# A nanobody against an Hpt domain-containing protein

The starting design was a 122-residue nanobody (VHH), modelled against an Hpt domain-containing protein from Gammaproteobacteria. Every structure and binding verdict here was predicted from a computed interface, not measured.

Target: MDANMMIMSSDSDKPIDISDPFARQLMARYLQRRDADISALRNALKETEFEKIRITGHNMFGSGAAYGLDEISRLGQNIEDAAEEGDSARLTGLISDLEHYLKALKIV

Starting design: QVQLVESGGGLVQPGGSLRLSCAASGFTFSLGVSGWYRQAPGKQRELVARFKPGIRTDYADSVKGRFTISGDNAKNTVYLQMNSLKPEDTAVYYCNAHRITDPDTDGVENYWGQGTQVTVSS

Here is the predicted structure of the unmutated complex.
Amino acid sequence: MDANMMIMSSDSDKPIDISDPFARQLMARYLQRRDADISALRNALKETEFEKIRITGHNMFGSGAAYGLDEISRLGQNIEDAAEEGDSARLTGLISDLEHYLKALKIV
Amino acid sequence: QVQLVESGGGLVQPGGSLRLSCAASGFTFSLGVSGWYRQAPGKQRELVARFKPGIRTDYADSVKGRFTISGDNAKNTVYLQMNSLKPEDTAVYYCNAHRITDPDTDGVENYWGQGTQVTVSS
């Protein structure tokens, strides 16, 4: 219980405000590709296609920060690492974390 | 060829001010994230301020209210105004910029400057 009192504020969960129309388009297209990644990653994991998973993780790792989405980069690195190790259990959790993160994003 | 060149570092007394500049060549500061990081001796590089075009500006808690990031598109330059400097701000300050090279395939590039020393000392 006391550890929960030390949780950082929810500032990291604040809505992303994209008022520039072109930046908004780029973000929307980027997030659409990440949404498609959820089912692609799950299918690849079911088929034990770890190299496909590793490549997806690597692309997320390399791109997330550029869009201001540091959590995407963090998840991408962890997905790449887990795929290199063939760690299916860890990958299942990481894909769920990605899905939760994408659903919690608010664009204002 | 892309380059980021920092300037404006130096020695300053506690309570003083400095303005860092990061001039870009080979690309225009664009829709990608850019900002300032710092690295003190024996420590890991840490975020200071981050400019997310069309989104928001982030500051490290330790510099909020004292540091301001801004940009000048005409000069293709990003600035860090540092006020009320403390000895704890002593570090090499690095400019960082992302370029979105292909929005359809996640293509991005990440560039770092060479760093500029800031020393806050009596």

Numbering runs sequentially along each chain rather than by an antibody scheme, and every swap is in the binder.

All three binding loops met a largely helical surface. In CDR1, Leu31 rested on target Phe22 and Leu26, and Val33 formed a backbone hydrogen bond with target Ala66. In CDR2, Arg50 paired with target Asp70, Lys52 hydrogen-bonded to the backbone of target Gly68, and Ile55 touched target Ile16.

In CDR3, His98, Ile100 and Val108 covered a patch formed by target Ser63, Ala66 and Tyr67. Pro103 lay against target Leu26, its backbone hydrogen-bonded to target Arg33. Asp104 formed a salt bridge with target Arg29, as did Asp106 with target Arg33 and Arg34.

## K52F/P53E/H98I

For predicted binding, K52F/P53E/H98I was detrimental. Phe52 lay against target Tyr67 and Gly68, but its ring could not supply lysine's hydrogen bond. Glu53 found no steady partner, while Ile98 still touched target Ala66. The binder shifted: Ile55 reached target Ile18 and Arg56 bonded to the backbone of target Gly68, but Val33 lost its hydrogen bond. No single swap could be blamed.

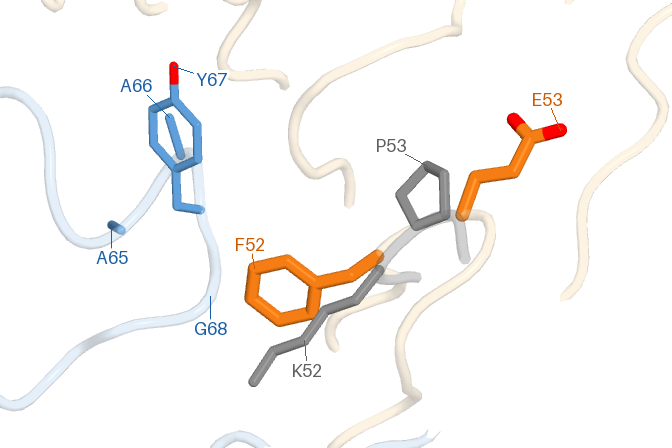
K52F and P53E near target Ala66, Tyr67 and Gly68, with old side chains gray, new ones orange and target residues blue. Throughout, dashed lines are the polar contacts of just the one model drawn; some don't hold up in repeat predictions, and the text doesn't count them.

## V33I/D104G/V108P

Carrying V33I/D104G/V108P, the binder was predicted to be far weaker than the running best, still the starting design. No reliable pose emerged, so only the old contacts could be read. Glycine removed the charge that paired with target Arg29, while isoleucine and proline reshaped two positions beside target Ala66.

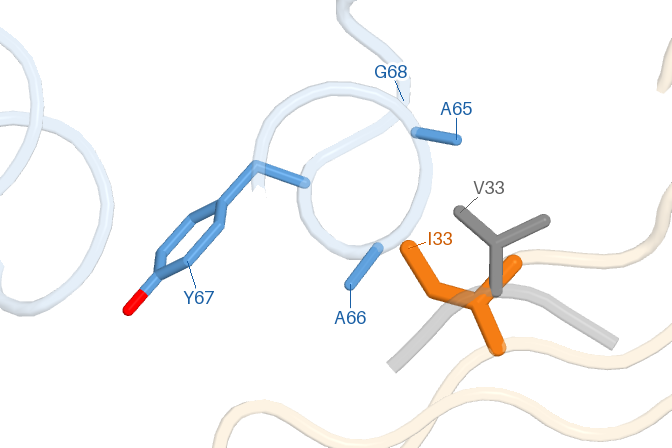
V33I near target Ala65 to Gly68, with the variant laid onto the earlier pose.

## L31V/G54R/V108A

The L31V/G54R/V108A variant, set against the running best, was a far weaker binder in the model and had no dependable placement. Shorter side chains at 31 and 108 may have left gaps over target Phe22 and Ala66. Arginine also added bulk where Gly54 had grazed the loop at target Asp17 to Ser19.

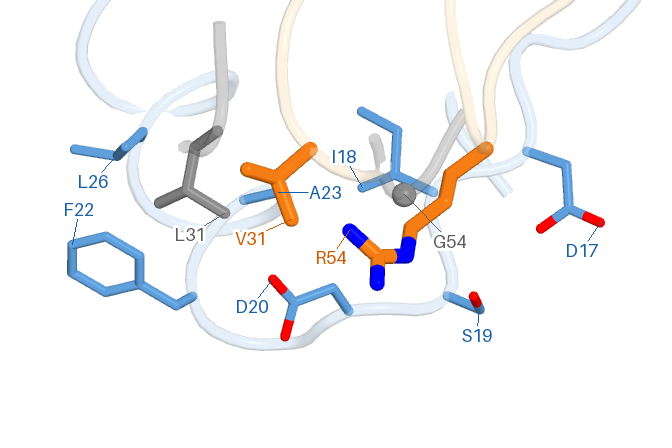
G54R and L31V beside target Asp17 to Asp20, Phe22, Ala23 and Leu26.

## G32V/P103E

G32V/P103E sharply worsened predicted binding and left the pose uncertain. Gly32 had only brushed target Ala66, whereas Pro103 had touched target Leu26 and bonded to target Arg33. Losing proline's rigid, nonpolar ring may have loosened CDR3, though crowding by Val32 was also possible.

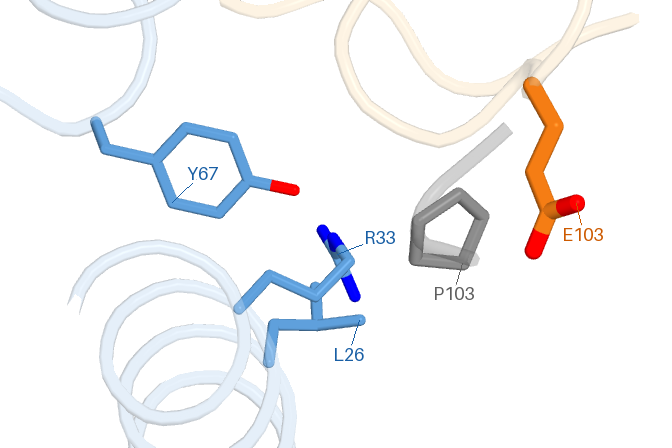
P103E near target Leu26, Arg33 and Tyr67, with the variant laid onto the earlier pose.

## L31G/V33W/H98I

For computed binding, L31G/V33W/H98I was severely detrimental, with no trustworthy pose. Glycine removed the side chain that had covered target Phe22 and Leu26, and the other swaps altered two neighbours of target Ala66. Lost packing and added bulk were both plausible causes.

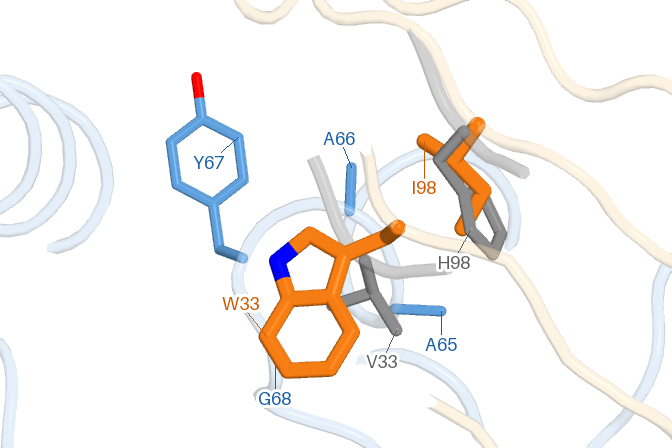
V33W and H98I beside target Ala65 to Gly68.

## V33L/D104V

With V33L/D104V, the binder was expected to be much weaker than the running best and could not be placed reliably. Leucine lengthened a residue whose backbone had bonded to target Ala66, and valine could not form a salt bridge with target Arg29. Their effects could not be separated.

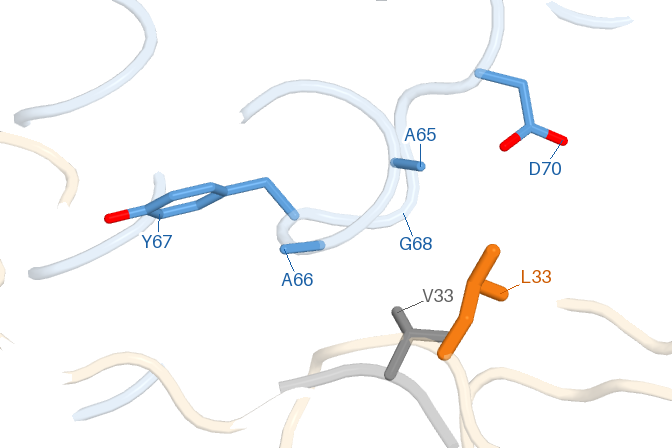
V33L beside target Ala65 to Gly68 and Asp70.

## V33W

The V33W variant was predicted to bind far more weakly than the running best. This swap alone was enough to leave the pose unresolved. Because the backbone of Val33 came within hydrogen-bonding distance of target Ala66, there was probably no room for a bulky indole ring.

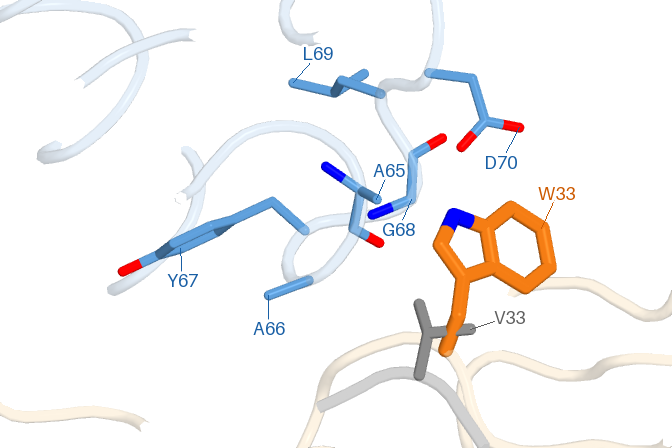
V33W near target Ala65 to Asp70, with the variant laid onto the earlier pose.

## D104K/V108E

D104K/V108E worsened modelled binding. The binder adopted a different pose, in which Glu108 left target Ser63 and Ala66, paired with target Arg33 and Arg34, and touched target Asn59. Lys104 lost the salt bridge to target Arg29 and merely grazed target Gln32. A positive charge probably suited this arginine-rich helix poorly, and the new salt bridges did not rescue the variant.

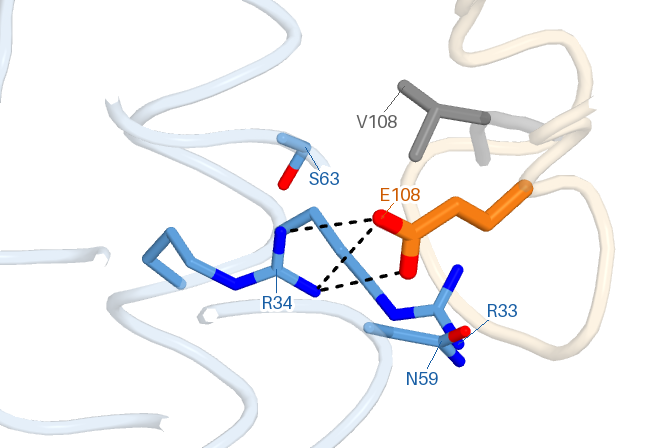
V108E near target Arg33, Arg34, Asn59 and Ser63, with the old binder laid onto the new pose.

## G54S/D104Q

For predicted binding, G54S/D104Q was strongly detrimental, and no convincing pose was found. Glutamine remained polar but lacked the charge that had complemented target Arg29. Serine, though small, may have crowded the target loop around Ser19 or restricted the binder's CDR2 turn.

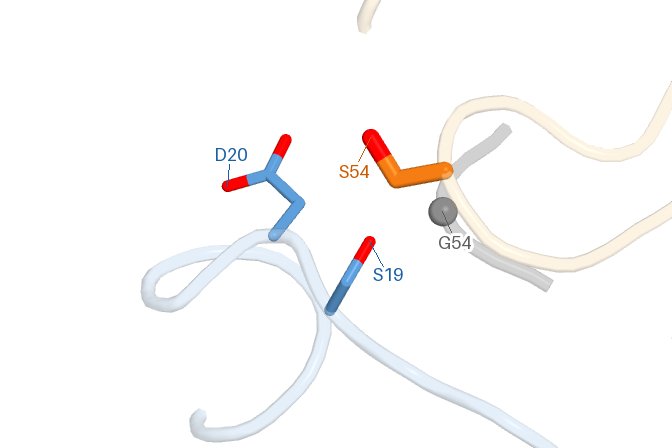
G54S near target Ser19 and Asp20, with the variant laid onto the earlier pose.

## V108G

Carrying V108G, the binder was computed to be far weaker than the running best, without a dependable pose. Val108 had rested on target Ser63 and Ala66. Glycine removed that cover and allowed more backbone motion, so valine may have both filled the interface and steadied CDR3.

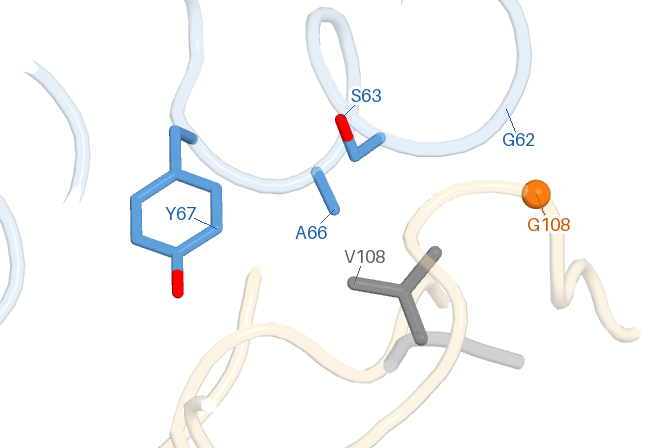
V108G near target Gly62, Ser63, Ala66 and Tyr67, with the variant laid onto the earlier pose.

## G54R

The G54R variant, set against the running best, was a much weaker predicted binder with no settled placement. Nearby target Asp17 and Asp20 might have welcomed a positive charge, yet arginine alone was enough to do the damage. Glycine's small size or backbone freedom probably mattered more than its faint contacts suggested.

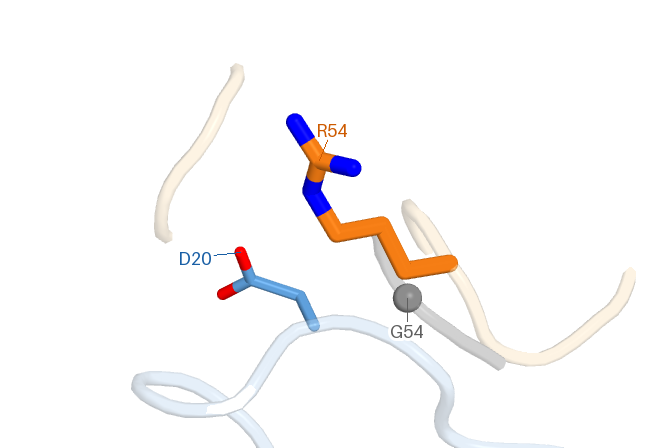
G54R beside target Asp20.

## L31Y/H98Y/V108L

L31Y/H98Y/V108L greatly worsened expected binding and gave no reliable pose. All three side chains grew, one facing target Phe22 and Leu26 and two facing target Ala66. Together they may have overfilled the interface, but this did not show that each was harmful.

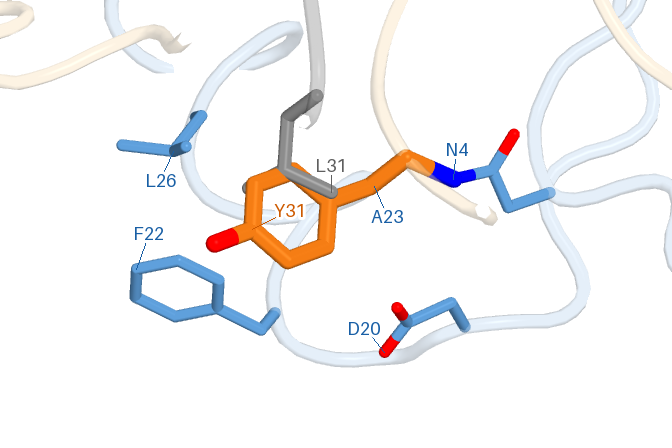
L31Y beside target Asn4, Asp20, Phe22, Ala23 and Leu26.

## T105I

For predicted binding, T105I was about neutral. Thr105 had only skimmed target Arg33, and after a shift in pose Ile105 had no steady partner. Although flanked by salt-bridging aspartates, this side chain appeared to contribute little. The starting design remained the running best.

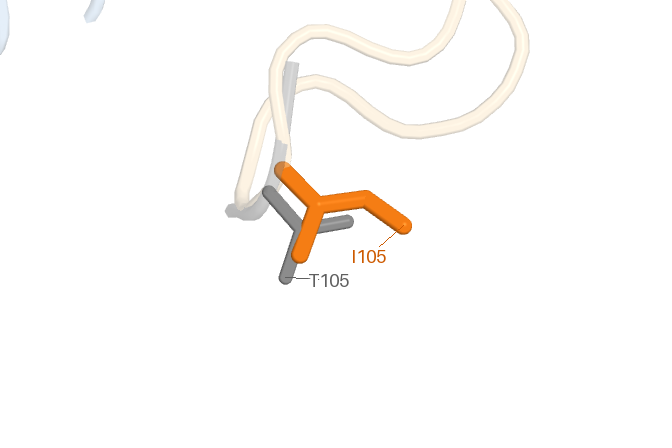
T105I, with no target residue close enough to be drawn.

## I55E

Carrying I55E, the binder was predicted to be stronger and became the running best. Glu55 gave up isoleucine's contact with target Ile16 and found no steady replacement. The pose shifted, however: Pro53 settled against target Tyr67, while Arg56 touched target Ile16 and hydrogen-bonded to the backbone of target Gly68. The gain probably came from this reseating of CDR2.

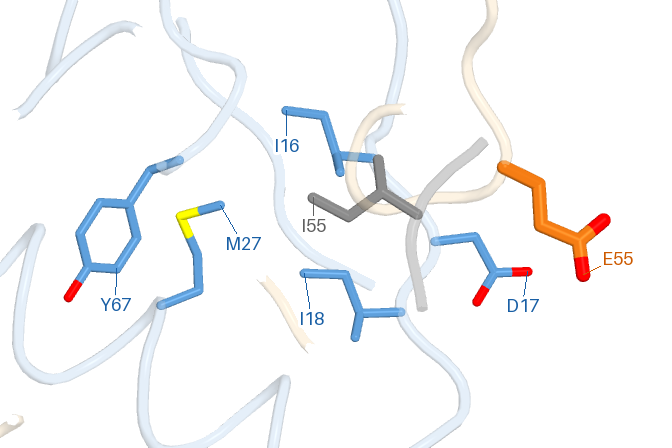
I55E beside target Ile16, Asp17, Ile18, Met27 and Tyr67.

## H98Y

The H98Y variant, set against the running best, was a roughly equivalent binder in the model. Tyrosine's larger ring kept the contact with target Ala66 and extended to target Ala65. The site evidently had room for it, but the extra coverage brought no clear benefit, and the swap was not kept.

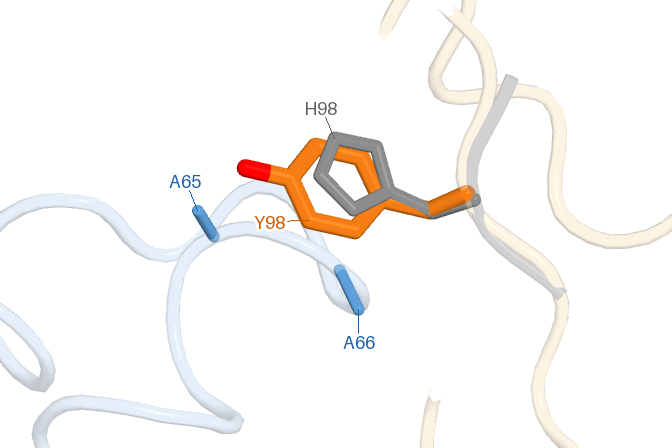
H98Y beside target Ala65 and Ala66.

## E55V/H98Y/R99I

E55V/H98Y/R99I improved predicted binding and became the running best. Unlike glutamate, Val55 nestled against target Ile18 and Gly68. Tyr98 covered target Ala65 and Ala66 and now hydrogen-bonded to the backbone of target Gly62. Position 99 had no steady contact before or after.

As the pose shifted, Gly54 gained a backbone hydrogen bond with target Asp17. Lys52 moved from target Gly68 to Tyr67, and Arg56 closed onto that glycine. Val33 lost its hydrogen bond, and Pro53 left target Tyr67. Since H98Y alone had been neutral, the gain seemed to need one or both other swaps.

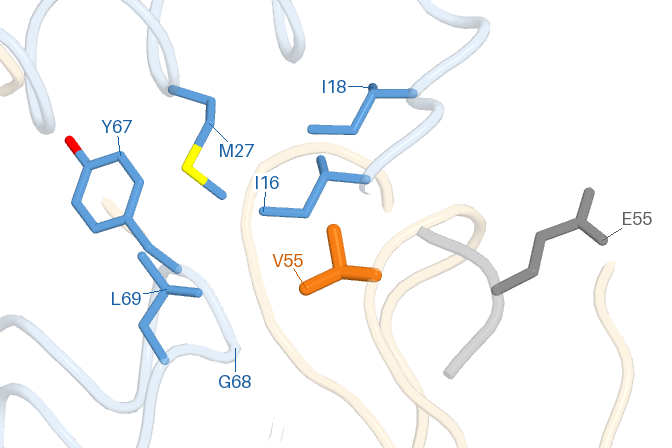
E55V near target Ile16, Ile18, Met27 and Tyr67 to Leu69, with the old binder laid onto the new pose.

## D104L/D106Y/V108S

For computed binding, D104L/D106Y/V108S was severely detrimental. Leu104 only brushed target Arg33. Tyr106 lay against target Tyr30, Asn59 and Ser63 and hydrogen-bonded to target Arg34, while Ser108 bonded to the backbone of target Gly62 as Tyr98 lost that bond. Further contacts appeared in CDR1 and CDR2, including a hydrogen bond from Ser30 to target Asp20. However, the salt bridges to target Arg29, Arg33 and Arg34 were gone, a loss that probably outweighed these gains.

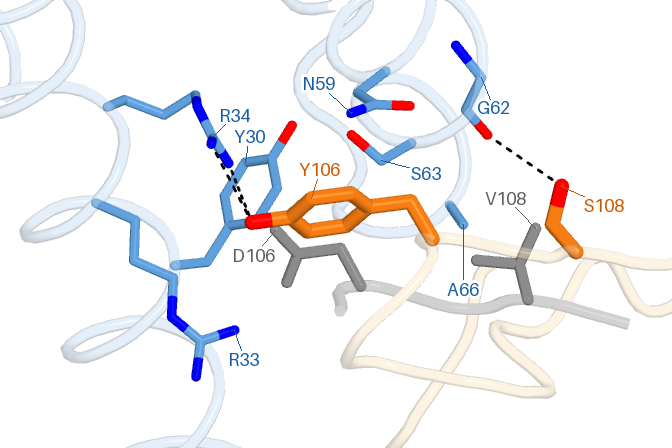
D106Y and V108S beside target Tyr30, Arg33, Arg34, Asn59, Gly62, Ser63 and Ala66.

## S30I/I100V

With S30I/I100V, the binder was predicted to be stronger than the running best, and both swaps were kept. Ile30, like serine before it, only grazed target Asp20 and Ala23. The shorter Val100 retained target Tyr67 but let go of Ala66. These contacts did not explain the gain.

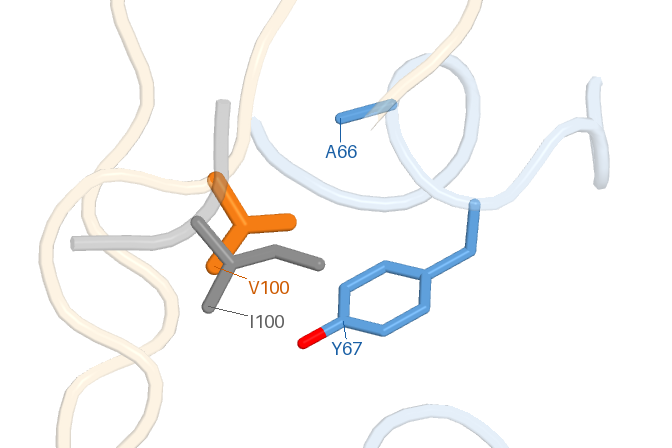
I100V beside target Ala66 and Tyr67.

## The final design

The best design overall carried S30I/I55V/H98Y/R99I/I100V. It was predicted to bind far better than the start, with a confidently modelled interface. In that model, Arg56 also formed salt bridges with target Asp11 and Asp70, and framework Leu47 touched target Met6.

Final design: QVQLVESGGGLVQPGGSLRLSCAASGFTFILGVSGWYRQAPGKQRELVARFKPGVRTDYADSVKGRFTISGDNAKNTVYLQMNSLKPEDTAVYYCNAYIVTDPDTDGVENYWGQGTQVTVSS

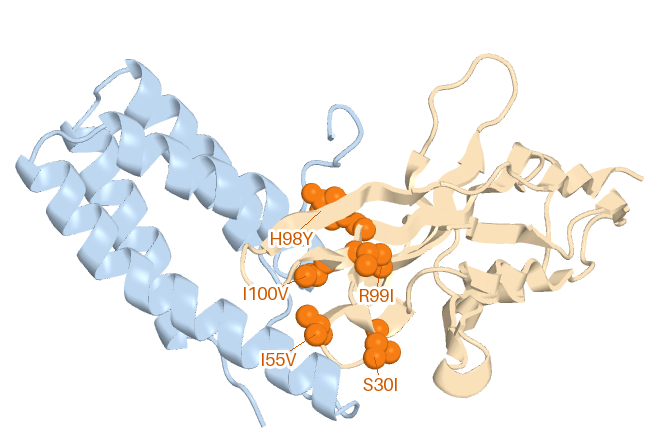
The final complex, with the target pale blue, the binder pale orange and side chains that differ from the start as orange spheres.

## What the target wants

The predictions favored charge complementarity: binder Asp104 and Asp106 facing the target's Arg29, Arg33 and Arg34, and binder Arg50 and Arg56 facing its Asp70. Every variant lacking Asp104 fared worse, although each carried other swaps.

Over the target's Ser63, Ala66 and Tyr67, they favored compact nonpolar side chains, with valine at binder positions 33, 100 and 108 and room for tyrosine at 98. Leu31 and Pro103 covered target Phe22 and Leu26, and were never replaced without a predicted loss, though never alone. Beside the target's loop at Asp17 and Ile18, the best model had glycine at binder position 54 and valine at 55, a position where glutamate also did well.

The clearest things to avoid, by these predictions, were a bulky ring at 33, arginine at 54 and loss of the side chain at 108. Trading the CDR3 aspartates for additional uncharged contacts was also disfavored.